Replacing side chains in a nanobody against a DUF4258 domain-containing protein

The target is a DUF4258 domain-containing protein, numbered straight along the chain shown: MDVILTDHARFEIQRRGIEEADIVAVINRPQQRIPSLKGRTILQSKYFDKTEGKEMLLRIIGKESPKQFIVITAYKTSKVEKYWVKEAKK

The binder is a nanobody, numbered the same way, and its starting sequence is the first template: QVQLVESGGGLVQAGGSLRLSCAASRSIPIVVIMGWYRQAPGKQRELVADIITLGRDRYADSVKGRFTIARDNAKNTAYLQMNSLKPEDTAVYYCNALVYSRITRKLWGQGTQVTVSS

Modelled complex:
């Protein structure tokens, strides 16, 4: 699956201190895949952030097709519990 | 062009060890994922192990505890230490890398044969 970062998305990611390689890593191996509004998909993974010194969540919002993922935006957050989807019960 | 070069395969008795190496033929921009797949005759290619920049490294269940993957980022080189080898580990082992600069690109090695005799 090809990963497409627009110039706008690339600028936002750089401003937020997110490595493009980490975006590509999460898109290729997301811990969670969540459908979103307007045909968007959220790909997200927990990781240990060395700068913040704690566990964080990297969230990537984009449009997924069989051949590519177009990144609309991405951000990292310490509010892991707010966004983490818990395993569904029986 | 960037190529992946595998080495370290061969013939070994069951219970033995081998260490595979995979090196890029020249500097590559950013290696996101690096690892090995294997293919035995009549079977589909399967993941053996890989190492990723963000996330958890992966191991096939059949190799957990016996194989260890490591990466030297300065040399763009990955190593697969294979211990306690079994005849069912016999396969062609292919190095694989996912690299990124402006787009993602998958690179494959030529494959190296590993044969484990009983």
């Amino acid at each position: 699956m090809d990963v497409i970062l627009t110039d706008h998305a690339r600028f936002e990611i750089q401003r937020r201190g997110i490595e493009e390689a980490d975006i590509v890593a999460v898109i290729n191996r997301p811990q969670q895949r969540i459908p979103s509004l307007k045909g968007r998909t959220i790909l997200q993974s927990k990781y240990f952030d060395k700068t913040e010194g704690k566990e964080m969540l990297l969230r990537i919002i984009g449009k997924e097709s069989p051949k590519q993922f177009i990144v609309i935006t991405a951000y990292k957050t310490s509010k892991v519990e707010k966004y983490w989807v818990k395993e569904a019960k029986k | 062009q960037v190529q992946l070069v595998e080495s370290g395969g061969g013939l070994v008795q069951a219970g033995g060890s081998l260490r595979l190496s995979c090196a890029a033929s020249r500097s590559i921009p950013i290696v996101v994922i690096m690892g090995w797949y294997r293919q035995a005759p009549g079977k589909q290619r399967e993941l053996v192990a890989d190492i990723i920049t963000l996330g958890r490294d992966r191991y096939a269940d059949s190799v957990k505890g016996r194989f260890t993957i490591a990466r030297d980022n300065a040399k763009n080189t990955a190593y697969l230490q294979m211990n306690s080898l079994k005849p069912e580990d016999t396969a062609v082992y292919y190095c694989n890398a996912l690299v990124y600069s402006r787009i993602t690109r998958k690179l494959w090695g030529q494959g190296t044969q590993v044969t484990v005799s009983s």

Every structure and every binding outcome described here comes from computation; none has been measured in a laboratory.

The p.Ile52Gly, p.Leu54Thr, p.Tyr100His candidate is predicted to bind the target worse than the template, which stays as it is. In the template, Ile52 and Leu54 in CDR2 lie against target Ala25 and Arg29, and Asp22 and Tyr47, respectively. Tyr100 in CDR3 hydrogen-bonds to target Arg10 and Glu20 and rests on Glu20 and Val24. The candidate's modelled pose is too uncertain to read new contacts from. A likely reason is lost hydrophobic bulk, since glycine has no side chain and threonine is smaller and more polar than leucine.

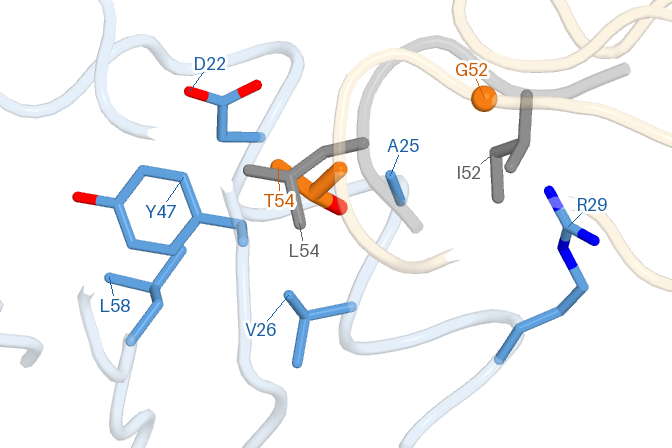
Close-up of p.Ile52Gly and p.Leu54Thr near target Asp22, Ala25, Arg29 and Tyr47, with the old side chains gray, the new ones orange and the target's residues blue. Dashes in these pictures mark polar contacts in a single prediction; the discussion ignores those that don't recur across predictions.

If the binder undergoes p.Arg58His and p.Tyr100Asn, its complex with the target is expected to form far less readily, so the template is kept. Arg58, in CDR2, lies against target Arg29 despite their like charges, while Tyr100 makes the polar and packing contacts already described. Again the model settles on no reliable arrangement. Asparagine is polar but small and has no aromatic ring, which may leave Val24 poorly covered; the two replacements' effects can't be separated.

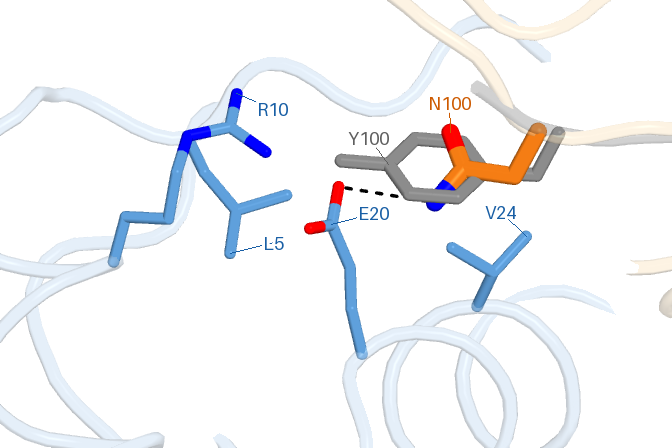
Close-up of p.Tyr100Asn beside target Arg10, Glu20 and Val24.

As a result of p.Leu54Ile alone, predicted affinity increases, and the candidate becomes the template. Ile54 keeps the contacts with target Asp22 and Tyr47 and adds Leu58. Nearby, binder Thr53 gains a hydrogen bond to Asp22, while Thr104 in CDR3 loses its contact with Val24. The gain plausibly reflects a side chain that stays hydrophobic but has a different shape, one that also meets Leu58.

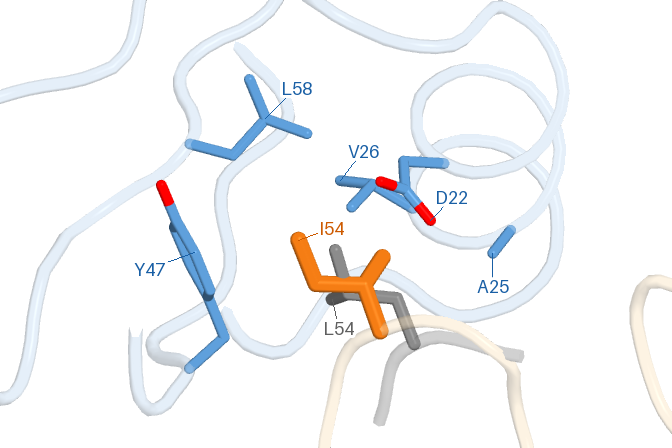
Close-up of p.Leu54Ile near target Asp22, Tyr47 and Leu58.

If p.Ile33Thr and p.Arg58His are applied to the binder, predicted binding goes down sharply, and the template doesn't change. Position 33, in CDR1, only grazes target Arg29 before and after. His58 still lies against Arg29, without arginine's full positive charge. Tyr100 picks up Val3 but loses its hydrogen bond to Glu20. That loss may contribute, but these contacts don't explain so large a drop.

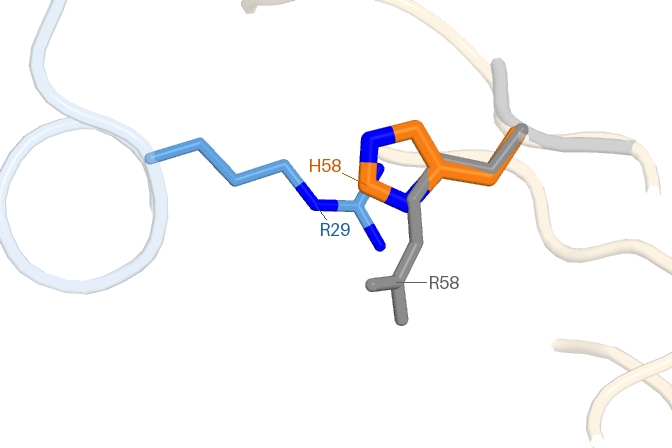
Close-up of p.Arg58His at target Arg29, with the old binder laid onto the new pose.

Tagged p.Val32Pro and p.Ser101Gly, the binder now binds the target more readily by prediction, and both replacements enter the template. Val32, in CDR1, touches target Val24 and Ala25; Pro32 touches those and Ala21. Position 101, in CDR3, has no lasting contact either way. Ile33 now meets Ala25 and Tyr100 meets Ala21, although Tyr100 lacks its hydrogen bond to Glu20. Proline's compact, rigid ring may suit this small-residue surface, but glycine's share is unknown.

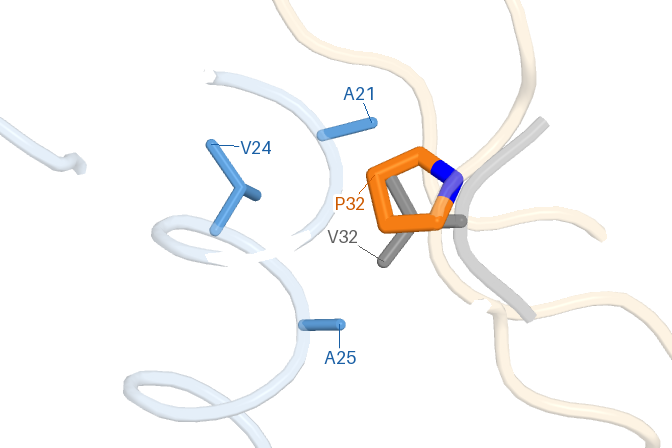
Close-up of p.Val32Pro against target Ala21, Val24 and Ala25.

The p.Asp57Arg, p.Tyr100Trp candidate is predicted to bind the target about as well as the template, which is retained. Residue 57, in CDR2, merely brushes target Arg29 in both versions. Tyr100 covers Glu20, Ala21 and Val24; Trp100 gives up Ala21, reaches Val3 and Leu5, and hydrogen-bonds to the backbone of Val3. Elsewhere, Pro32 loses Ala21, Ile33 loses Ala25 and Ile54 loses Leu58. The larger aromatic surface may be offset by those losses.

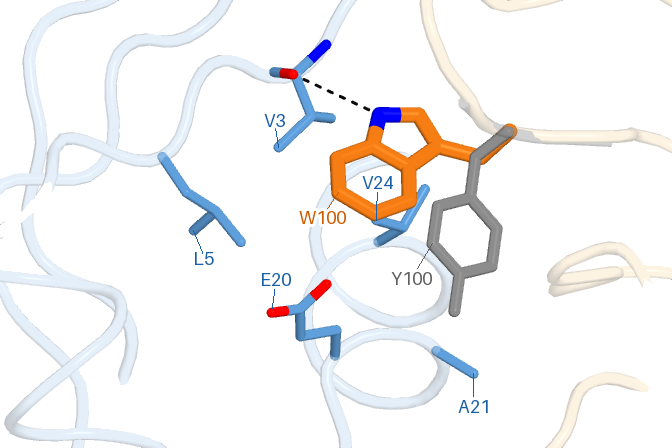
Close-up of p.Tyr100Trp among target Val3, Leu5, Glu20 and Val24.

If the binder undergoes p.Pro32Ala and p.Ile54Arg, its complex with the target is predicted to form far less readily, and the template stands. Pro32 had covered target Ala21, Val24 and Ala25, and Ile54 had touched Asp22, Tyr47 and Leu58. The model gives no dependable new contacts. A long, charged arginine is probably a poor substitute for isoleucine beside Tyr47 and Leu58, though alanine's smaller size could matter too.

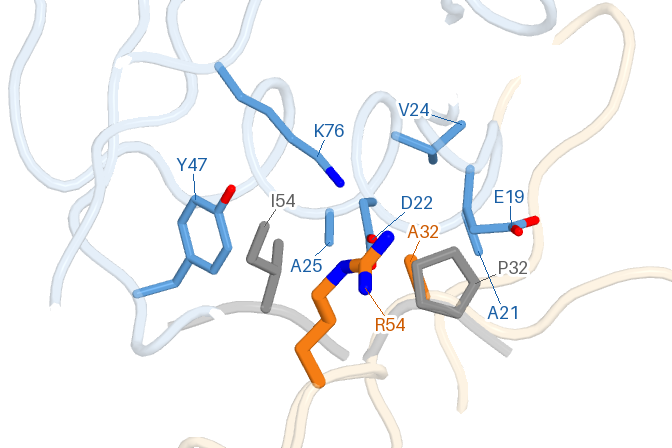
Close-up of p.Pro32Ala and p.Ile54Arg near target Ala21, Asp22, Val24, Ala25 and Tyr47, with the variant laid onto the earlier design's pose.

As a result of p.Asp50Glu, p.Leu98Ile and p.Tyr100Ser, predicted affinity decreases greatly, and the template is unchanged. In CDR2, Glu50 keeps Asp50's salt bridge with target Arg29; in CDR3, Ile98 keeps Leu98's contact with Asn28. Ser100 hydrogen-bonds to Glu20 but no longer covers Ala21 or Val24. Backbone hydrogen bonds from Arg56 to Arg29 and from Thr104 to Asp2 also disappear. Serine is probably too small to replace tyrosine's aromatic surface.

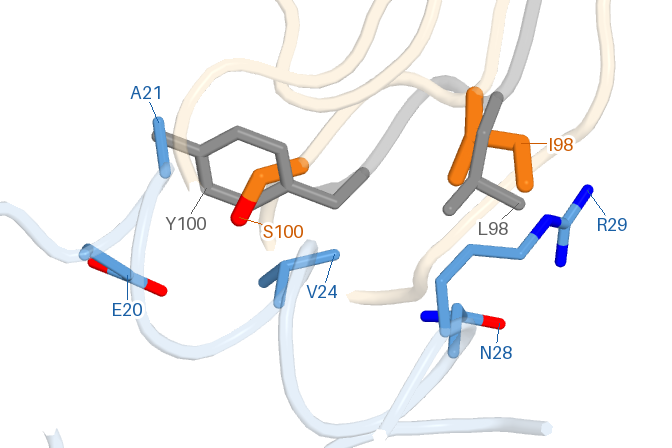
Close-up of p.Leu98Ile and p.Tyr100Ser near target Glu20, Ala21, Val24 and Asn28.

If p.Arg56Ser and p.Thr104Asn are applied to the binder, predicted binding goes down, so neither is carried forward. Position 56, in CDR2, keeps its backbone hydrogen bond to target Arg29. In CDR3, Thr104's backbone hydrogen bond to Asp2 is lost, and Asn104 makes only light contact with Met1, Asp2, Val3 and Val24. The lost hydrogen bond is a plausible cause, though the paired serine keeps this from being certain.

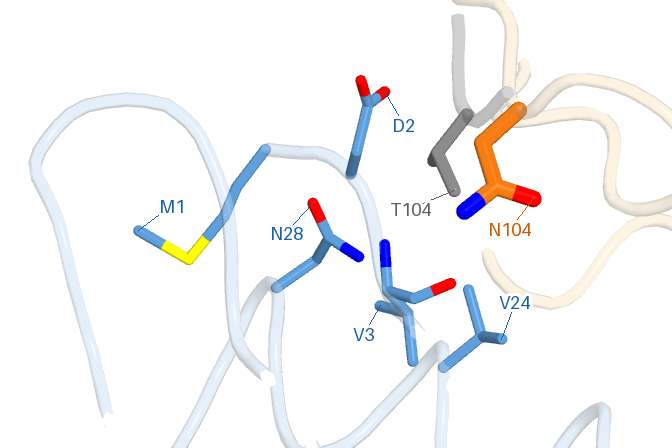
Close-up of p.Thr104Asn near target Met1, Asp2, Val3 and Val24.

Tagged p.Ile52Leu, p.Thr53Ser and p.Arg56Val, the binder now binds the target more readily in the prediction and becomes the template. All three sit in CDR2. Leu52 keeps Ile52's contacts with target Ala25 and Arg29. Ser53 retains the hydrogen bond to Asp22 and adds one to the backbone of Ala21. Val56 keeps the backbone hydrogen bond to Arg29 and now touches Tyr47, where a hydrophobic side chain may fit better than a charged one. The three effects remain unseparated.

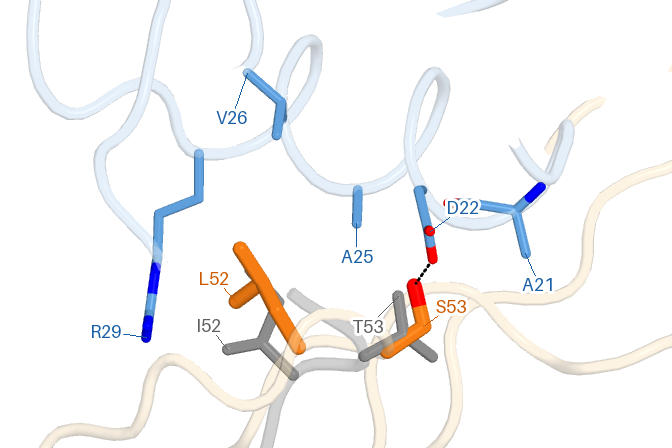
Close-up of p.Ile52Leu and p.Thr53Ser near target Ala21, Asp22, Ala25 and Arg29.

The p.Ile30Leu, p.Asp57Thr candidate is predicted to bind the target worse, leaving the template in place. In CDR1, Ile30 touches target Ala21; Leu30 touches Ala21 and Glu20. In CDR2, residue 57 still only skims Arg29. Contacts are therefore kept or added, and they don't explain the decline.

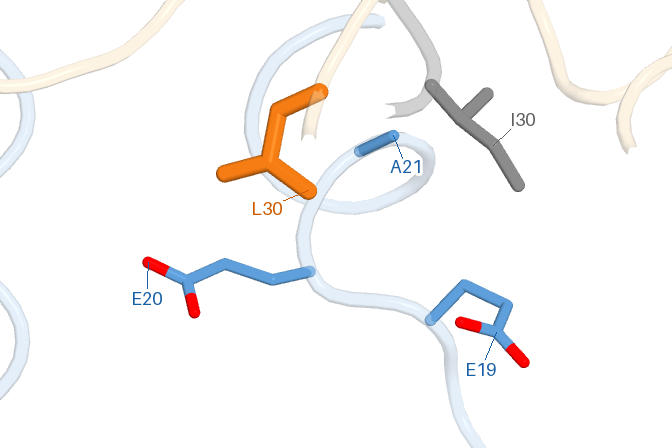
Close-up of p.Ile30Leu beside target Glu20 and Ala21.

If the binder undergoes p.Pro32Leu, p.Asp57Glu and p.Tyr100Phe, its complex with the target is expected to form much less readily, and the template persists. Leu32 touches the same target residues as Pro32: Ala21, Val24 and Ala25. Glu57 remains at the margin of Arg29. Phe100 keeps Val24 but loses Val3 and Glu20, and Ser53 loses its hydrogen bond to the backbone of Ala21. Phenylalanine is aromatic but has no polar group to offer Glu20, which may be part of the problem.

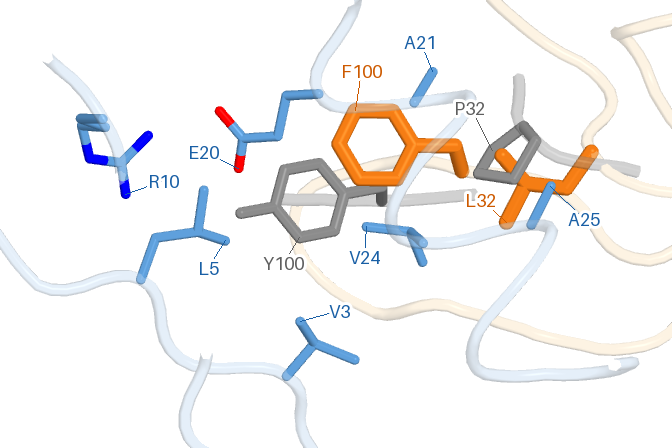
Close-up of p.Pro32Leu and p.Tyr100Phe near target Val3, Glu20, Ala21, Val24 and Ala25.

As a result of p.Tyr100Trp and p.Arg102Gly, predicted affinity increases, and the template takes on both. Tyr100 had touched target Val3, Glu20 and Val24. Trp100 covers Val3, Leu5 and Val24 and hydrogen-bonds to Glu20. Also in CDR3, Arg102 had no lasting contact, and Gly102 just grazes Val3. Tryptophan's broad ring and polar nitrogen plausibly suit this mixed surface, but glycine may contribute.

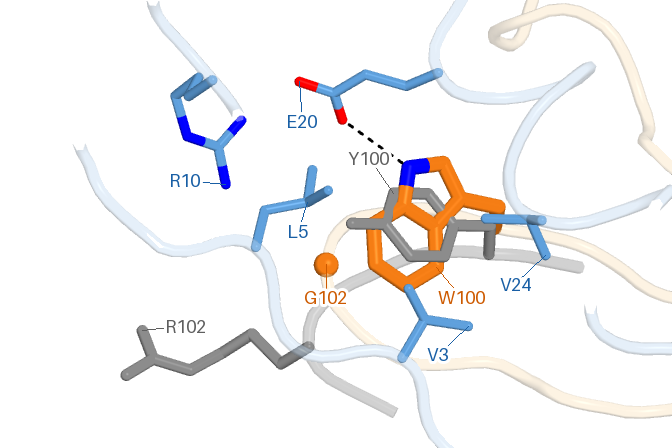
Close-up of p.Tyr100Trp and p.Arg102Gly near target Val3, Leu5, Glu20 and Val24.

If p.Ile33Lys, p.Leu52Ile and p.Ile54Phe are applied to the binder, predicted binding falls steeply, and the template remains. Lys33 trades Ile33's contact with target Ala25 for a hydrogen bond to Asn28. Ile52 still touches Ala25 and Arg29, while Phe54 keeps Asp22 and Tyr47 and adds Val26. Putting a charged side chain in place of a hydrophobic one at position 33 may be costly, but the bulkier Phe54 can't be ruled out.

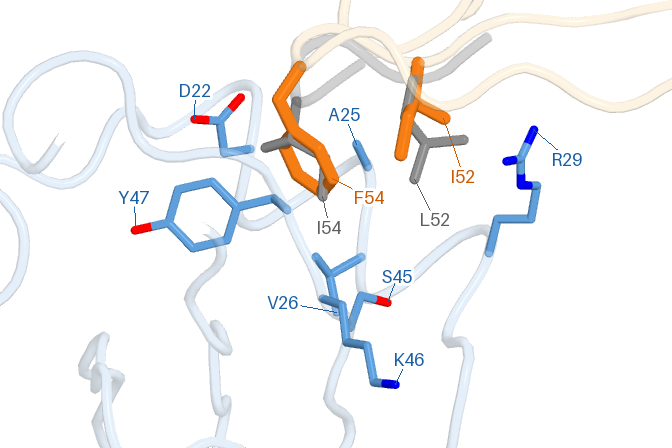
Close-up of p.Leu52Ile and p.Ile54Phe near target Asp22, Ala25, Val26, Arg29 and Tyr47.

Tagged p.Pro32Trp, p.Arg58Ile and p.Leu98Asn, the binder now binds the target far less readily by prediction; the template is kept. Trp32 retains Pro32's contacts and adds target Asn28. Ile58 still lies against Arg29, but Asn98 loses Leu98's contact with Asn28. Trp100's hydrogen bond to Glu20 and Val56's backbone hydrogen bond to Arg29 vanish as well. Asparagine's shorter, polar side chain may not replace leucine here, although the blame can't be divided.

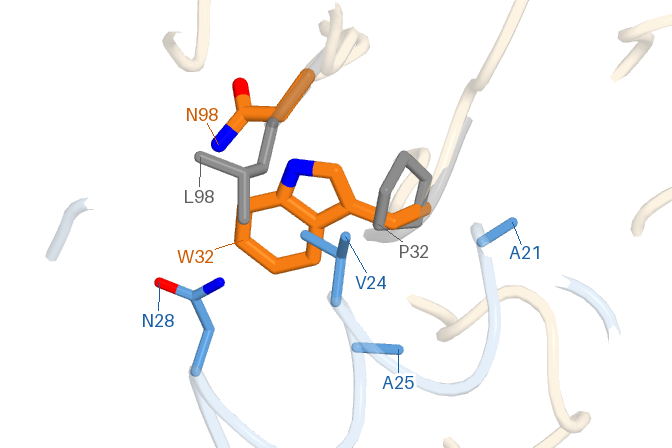
Close-up of p.Pro32Trp and p.Leu98Asn near target Ala21, Val24, Ala25 and Asn28.

The p.Leu52Asp, p.Thr104Lys candidate is predicted to bind the target far worse, and the template is not replaced. Asp52 still touches target Ala25 and forms a salt bridge with Arg29. Lys104 loses Thr104's hydrogen bond to Asp2, but hydrogen-bonds to the backbone of Met1 and touches Val24. The new salt bridge apparently doesn't make up for losing leucine's hydrophobic bulk and the Asp2 contact.

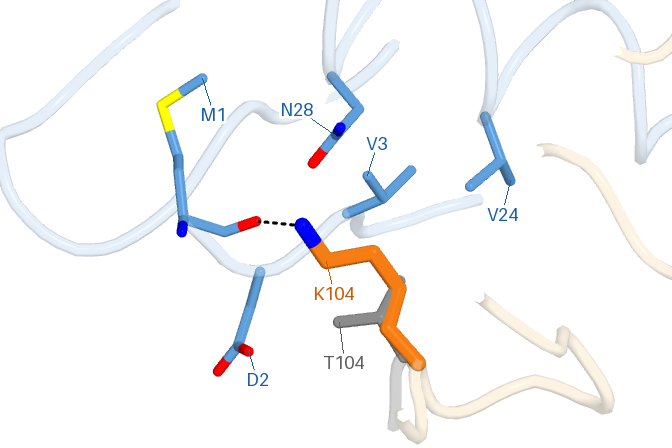
Close-up of p.Thr104Lys near target Met1, Asp2 and Val24.

The best design overall is the one that gained p.Tyr100Trp and p.Arg102Gly, predicted to bind far better than the starting nanobody: QVQLVESGGGLVQAGGSLRLSCAASRSIPIVPIMGWYRQAPGKQRELVADILSIGVDRYADSVKGRFTIARDNAKNTAYLQMNSLKPEDTAVYYCNALVWGGITRKLWGQGTQVTVSS

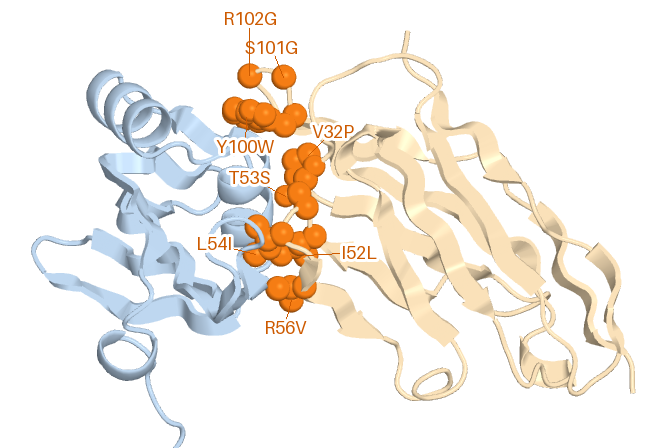
The whole final complex, with the target pale blue, the binder pale orange and the side chains that differ from the start shown as orange spheres.

For this target, the predictions favor a hydrophobic CDR2 core. Position 54 is the clearest case: isoleucine beats leucine on its own, while candidates with threonine, arginine or phenylalanine there all do worse. Position 52 favors leucine or isoleucine over glycine or aspartate. Position 100 favors a large aromatic side chain that can also make polar contact with target Glu20: tryptophan or tyrosine, rather than histidine, asparagine, serine or phenylalanine. At position 32, proline is favored over the alanine, leucine and tryptophan tried, though always alongside other replacements.

Around target Arg29, it seems wise to keep Asp50 for its salt bridge and Arg58 despite its like charge, since every candidate that changed either did far worse, again in combination. The same caution favors hydrophobic Ile33, Leu98 near Asn28, and Thr104 for its hydrogen bond to Asp2. Above all, avoid trading hydrophobic or aromatic cover for a lone polar contact: in these predictions, a new hydrogen bond or salt bridge often accompanies a weaker design.